How do you get a grip on a protein surface crowded with acids? The site on our target, a bacterial DUF2190 domain-containing protein, posed that problem. Its loops and strands mixed glutamates and aspartates, which are costly to strip of water, with small nonpolar patches of alanine and leucine.

The target sequence: MLRILGGADIVEGFDSTEALEPGTVVVIDAINAGELIASSEAYDRKVAGIVSGANGVNPGLHLGQDGVLDGEFPVAMSGRVWVKASTENGAIAPGDLLTTAALAGHAMRATDDARANGAVIGKAMSALDADAGLVLVLVNLQ

The starting design, a 76-residue helical minibinder: NKEKSIIRAIRIYLIMIKENMKKMKKKFKELFEAIKSGDSKSAKKIKKFIKAIIRNIEQDIDIIERLYDKLKAILQ

This is the structural model for those sequences.
């Protein structure tokens, strides 16, 4: 039986060529095998998760072995985590599907089902009507 | 309440800038030690990380400016 004692997400450590902020949407680095970088395109099918730790919420469960397949940045691939989000594709409401935004490291509301296939981060659990901010997301990479 | 939502968002990005500045201070200390010890590989990697931290701060400032412009427009 596993217990989540801190936060509400499950993370693994990844390395990056970038200094990833908490809440950053990350994608698979096409150049550096096994690493992640901040998202930079809307509907990016390389989306891999969200850097944990935003809004003062520490990671809940860490997977991995110290010194083996463990990296600097805790990346959430499931559970609940705060994500940097943009309203570039409209205000975000609870229940909205989220994808990568053009604004680097941010999520946005997904409205194009064909483009969203393989680029889904999860579902919003909170709202955002400011240009940018944090949204609580139920992570479900698809 | 849009005004409150924008102020909250501004605070979030200000906190990110503060945390990035803390990380930059640590990285400068690490850079100094790498230079002092002649470890040019580590120094090069640390310089790249400092540049990435600066880019984060620049983006956070740009976002705050957009949020501020929106807040100003609401208050007219």
């Amino acid at each position: 039986m596993l217990r989540i004692l801190g936060g509400a997400d499950i993370v693994e450590g990844f390395d990056s060529t970038e200094a990833l902020e908490p809440g950053t949407v990350v994608v698979i680095d096409a150049i550096n095998a096994g690493e992640l970088i901040a998202s930079s395109e809307a509907y990016d099918r390389k989306v891999a998760g969200i850097v944990s730790g935003a809004n003062g919420v520490n990671p809940g469960l860490h997977l991995g072995q110290d010194g083996v397949l463990d990296g600097e940045f805790p990346v959430a691939m499931s559970g609940r985590v705060w994500v940097k989000a943009s309203t570039e594709n409209g205000a975000i409401a609870p229940g909205d599907l989220l994808t990568t935004a053009a604004l680097a490291g941010h999520a946005m509301r997904a409205t194009d089902d064909a483009r969203a296939n393989g680029a889904v981060i999860g579902k919003a659990m909170s709202a955002l009507d400011a240009d940018a901010g944090l949204v609580l997301v139920l992570v479900n990479l698809q | 309440n849009k005004e409150k939502s924008i102020i909250r968002a501004i605070r979030i990005y200000l906190i990110m800038i503060k945390e990035n500045m803390k990380k930059m201070k640590k990285k400068f200390k690490e850079l100094f030690e790498a230079i002092k010890s002649g470890d040019s590989k580590s120094a090069k990697k640390i310089k790249k990380f400092i540049k990435a931290i600066i880019r984060n701060i620049e983006q956070d400032i740009d976002i705050i400016e957009r949020l501020y412009d929106k807040l100003k427009a609401i208050l007219q």

Nothing here was measured; every structure and every effect on binding was predicted. In each round, a script made swaps in the running best.

## Round 1

We began with A to N at position 9 and K to L at position 70, and the variant was predicted to outperform the starting design. On helix 1, alanine had only grazed the target, whereas asparagine lay against target G133 and hydrogen-bonded to the L134 backbone. On helix 2, leucine traded lysine's salt bridge with target D131 for contact with A130, while binder R66 took over the bridge. A backbone bond gained with the acid still paired may explain the improvement. Both swaps went forward.

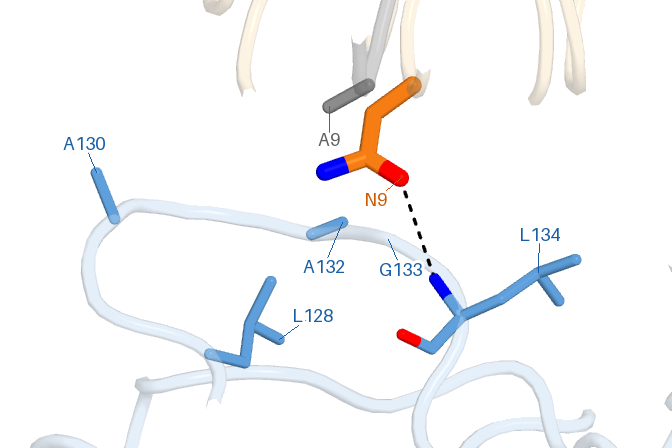
A to N at position 9 near target G133 and L134, with the old side chain gray, the new one orange and target residues blue. Here and below, any dashes link polar atoms that lie close in one sampled model; the text goes by what most predictions agree on, which may be fewer bonds.

## Round 2

Next came Q to E at position 59 and L to G at position 67. By the model's reckoning, this was a far weaker binder than the running best. Glutamate lost glutamine's contact with target L103 and its hydrogen bond to the A104 backbone. Glycine made a backbone hydrogen bond to target D131, but its flexibility may have destabilized the helix. Neither stayed.

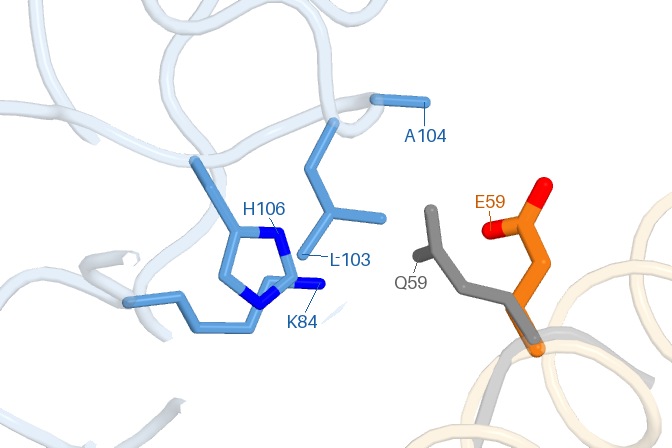
Q to E at position 59, beside target L103 and A104.

## Round 3

For I to V at position 12 with D to R at position 60, the predicted verdict was a badly impaired binder, and both were dropped. Valine kept isoleucine's contact with target L134. Arginine turned a repulsion with target E21 into a salt bridge, but it also approached the positive K84, and binder N56 lost its packing against E21. Those costs may have outweighed the bridge.

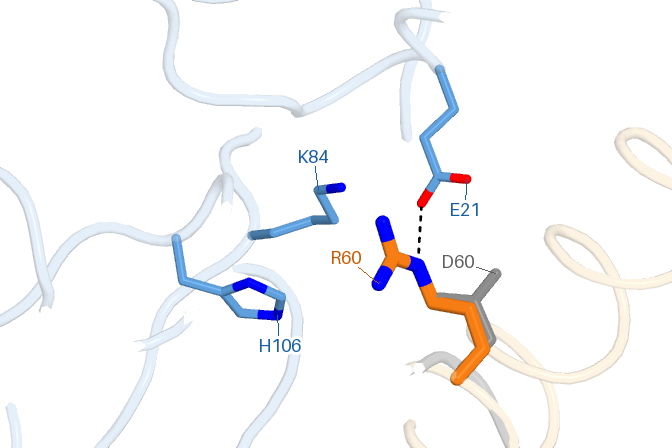
D to R at position 60, with target E21 and K84.

## Round 4

The sequence containing N to R at position 20 and K to L at position 23 was predicted to bind far more loosely, and was discarded. Arginine replaced asparagine's hydrogen bond to target E21 with a salt bridge, again close to target K84 and again with binder N56 losing its packing. Position 23 hardly reached the target with either side chain. The pattern suggested that E21 could not be treated as an isolated acid.

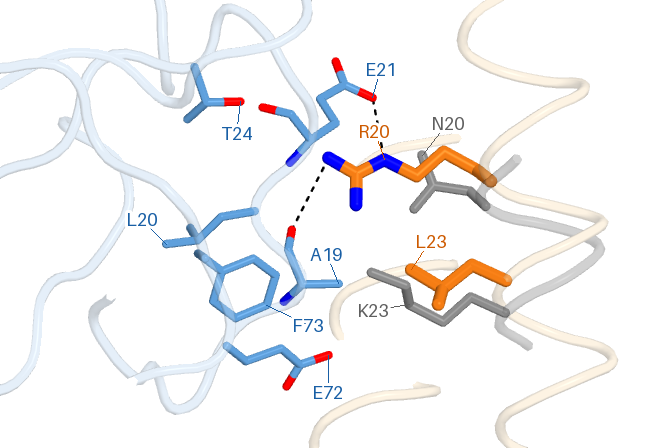
N to R at position 20 and K to L at position 23, near target A19, E21 and F73.

## Round 5

Against the running best, Y to H at position 13 with F to Q at position 49 was expected to lose heavily on binding. Tyrosine had hydrogen-bonded to target H106 and rested on A132 and G133, while phenylalanine had covered target T17, E18 and A19. The variant could not be placed reliably, so its new contacts were unknown. Both swaps were left behind.

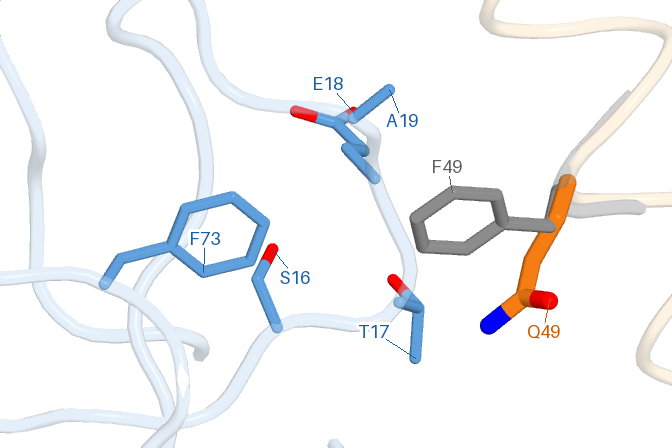
F to Q at position 49 near target T17, E18 and A19, with the variant laid onto the earlier design's pose.

## Round 6

Following I to V at position 53 and Q to H at position 59, modelled binding was weaker, and the running best stood. Valine, like isoleucine, only brushed target A19, and histidine preserved glutamine's contacts with target L103 and A104. Elsewhere, binder N9 gained packing while F49 and R66 lost some. The contacts offered no clear explanation.

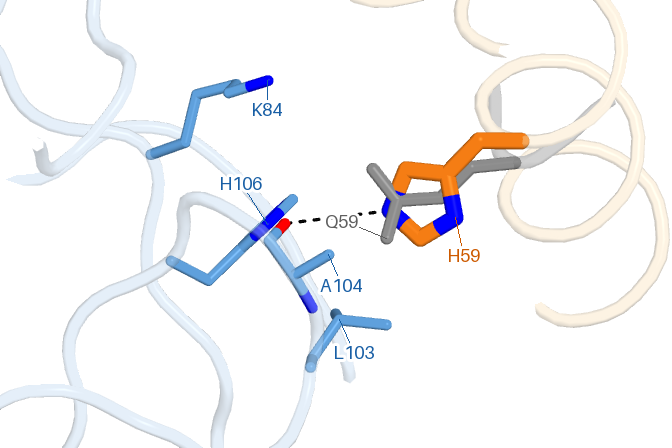
Q to H at position 59, beside target L103 and A104.

## Round 7

This round combined F to N at position 49, A to R at position 52, I to Y at position 63 and R to K at position 66. The running best was predicted to remain much the better binder. The original residues had covered target T17 through A19 and bridged to D131, with I63 making only glancing contact. With no trustworthy placement for the variant, no single swap could be blamed.

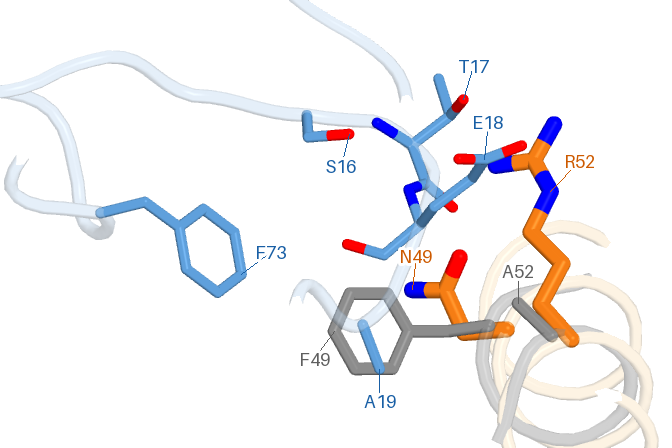
A to R at position 52 and F to N at position 49 near target E18 and A19, overlaid on the earlier design's pose.

## Round 8

With A to H at position 52 and Q to M at position 59, the model reckoned the variant about as good a binder as the running best. Histidine touched target E18, as alanine had. Methionine gave up glutamine's backbone hydrogen bond but lay against target L103, A104 and H106, so broader packing may have compensated. Neither was adopted here.

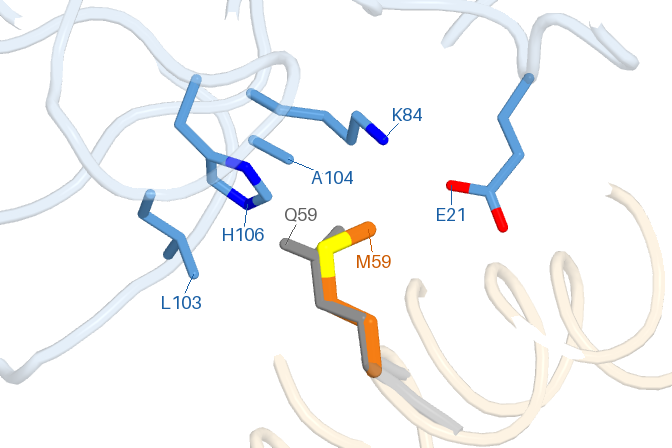
Q to M at position 59, with target L103, A104 and H106.

## Round 9

For I to Y at position 12 and M to Y at position 16, the computed verdict was a roughly equivalent binder. Y12 kept the contact with target L134 and added a hydrogen bond to N55. Y16 kept target E21 and K84 and bonded to the P22 backbone. Perhaps these bonds merely repaid the cost of displacing water. The running best was unchanged.

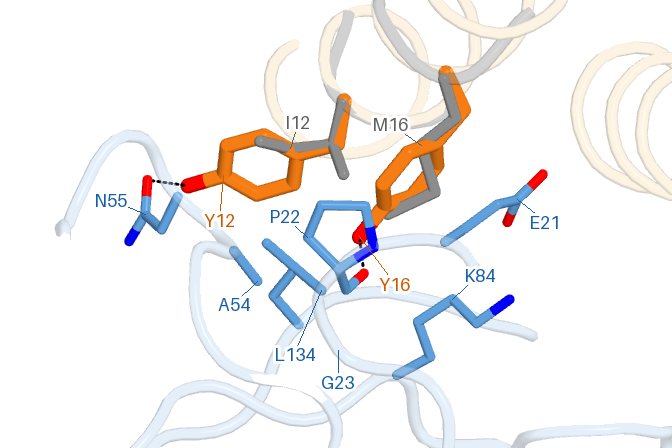
M to Y at position 16 and I to Y at position 12, among target P22, N55, K84 and L134.

## Round 10

The sequence containing S to E at position 5 and F to K at position 49 was predicted to bind more tightly. Serine had lacked a steady partner; glutamate met target L128 and hydrogen-bonded to the backbone of D129 and A130, despite D129's like charge. Lysine exchanged phenylalanine's packing for hydrogen bonds to the backbone of target S16 and E18, plus a salt bridge with E72. Both thus engaged loop backbone, although either could have driven the gain. This became the running best.

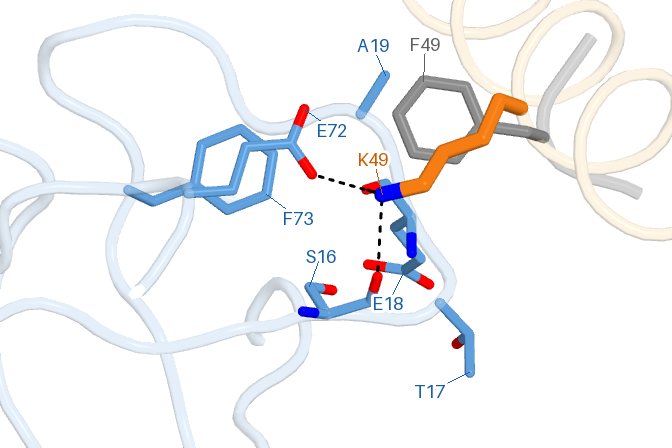
F to K at position 49, with target S16, E18 and E72.

## Round 11

Against that design, N to A at position 9 with K to F at position 49 was expected to lose on binding. Alanine gave up the bond to target L134. Phenylalanine touched target E18 and A19 but could not reproduce lysine's hydrogen bonds or salt bridge. This double reversal supported binder N9 and K49 as a pair, and both remained.

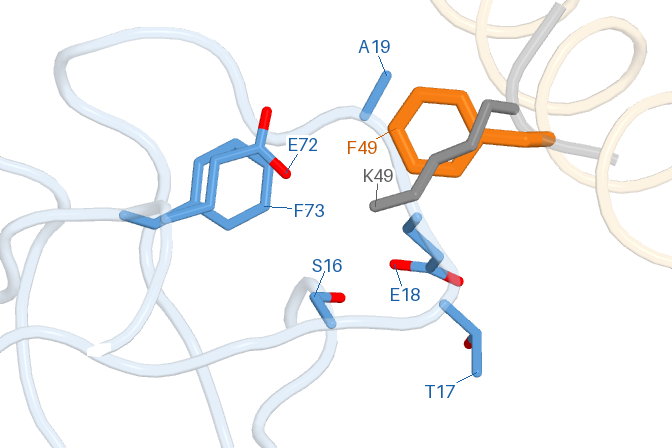
K to F at position 49, near target E18, A19 and E72.

## Round 12

Following N to H at position 56 and R to F at position 66, predicted binding was far weaker, and neither was kept. Asparagine had bonded to the backbone of target A19 and touched E21, while arginine had paired with target D131. Phenylalanine cannot form that salt bridge, but the variant's placement was too uncertain to establish a cause.

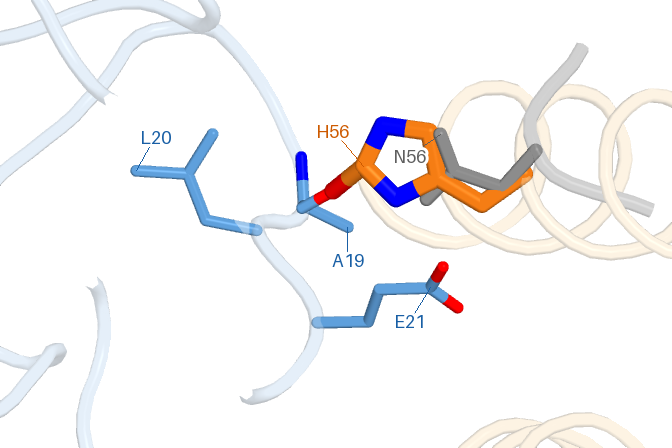
N to H at position 56, beside target A19, L20 and E21.

## Round 13

Then came Y to F at position 13, A to K at position 52, N to T at position 56 and D to M at position 60. The running best stayed far ahead in predicted binding. The swaps removed a repulsion with target E21, but also the hydroxyl and amide of the residues that had bonded to target H106 and A19. Those losses may have mattered, though no dependable bound structure emerged.

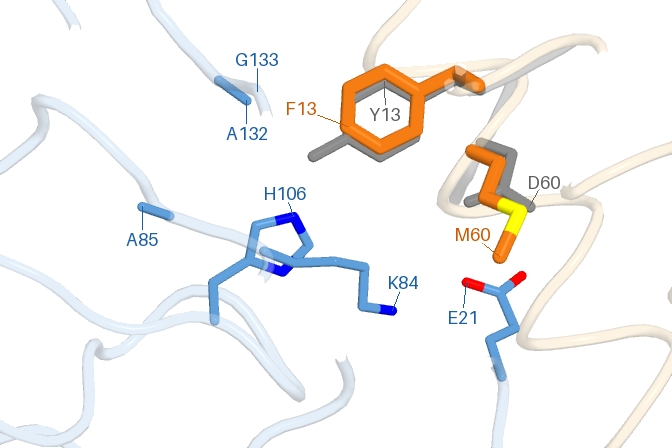
Y to F at position 13 and D to M at position 60 near target E21 and H106, overlaid on the earlier design's pose.

## Round 14

Here we had I to N at position 12, N to D at position 20, K to F at position 23 and A to H at position 52. By the model's reckoning, this was a stronger binder, and all four went forward. Where lysine had scarcely reached the target, phenylalanine settled against target A19, E72 and F73, and binder K27 gained a salt bridge with E72. Positions 12 and 52 kept their partners, while aspartate traded a hydrogen bond with target E21 for contact between like charges. The aromatic packing and new bridge were plausible contributors, but no swap was tested alone.

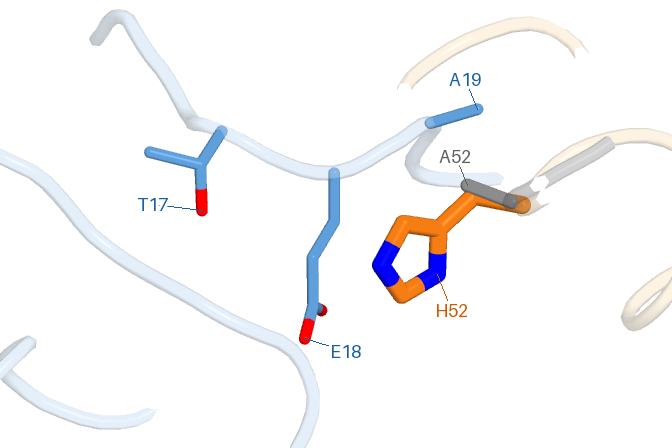
A to H at position 52, with target T17, E18 and A19.

## Round 15

For D to H at position 20 and L to M at position 67, the predicted verdict was severely impaired binding, so both were dropped. Locally, things looked attractive: histidine replaced the repulsion with target E21 by a hydrogen bond, and methionine made firmer contact with target D131. But binder N9 shifted its backbone bond from target L134 to A132, and binder F23 and H52 lost some packing. Those shifts may have cost more than was gained.

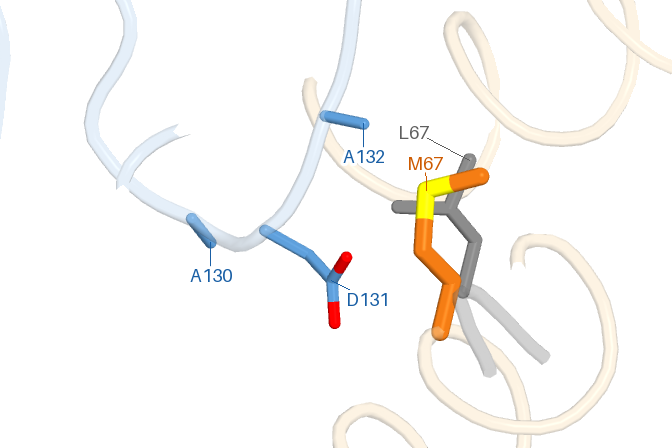
L to M at position 67, near target A130, D131 and A132.

## Round 16

The sequence containing M to I at position 16 and K to L at position 27 was predicted to bind about as tightly as before, and was not adopted. Isoleucine kept methionine's contact with target K84 and exchanged L134 for E21. Leucine lost the salt bridge with target E72, suggesting that this bridge was dispensable or its loss was offset.

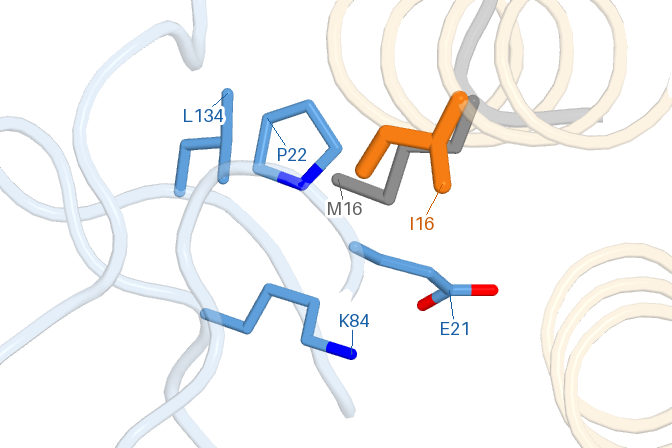
M to I at position 16, among target E21, K84 and L134.

## What the predictions favored

The overall best came from round 14, with a confidently modelled interface and far better predicted binding than the start.

Its sequence: NKEKEIIRNIRNYLIMIKEDMKFMKKKFKELFEAIKSGDSKSAKKIKKKIKHIIRNIEQDIDIIERLYDLLKAILQ

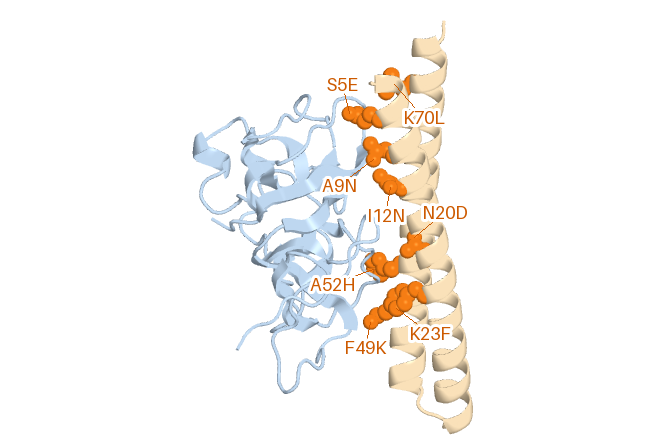
The whole final complex, with the target pale blue, the binder pale orange and side chains that differ from the start as orange spheres.

So what did this target want? The predictions favored polar side chains that reached its backbone: binder E5, N9, K49 and N56. They favored positive residues beside particular acids, with K49 at target E72 and R66 at target D131. The best design also placed aromatic rings on small patches, Y13 over target A132 and G133, and F23 against target A19 and F73. Because swaps always came in groups, these individual roles remained inferences.

Binder positions 12, 16, 27 and 52 allowed some variety, and position 59 accommodated glutamine or methionine. The predictions went against variants that replaced Y13, N56 or R66, put glycine in helix 2, or set arginine at position 20 or 60, where reaching target E21 also meant approaching K84.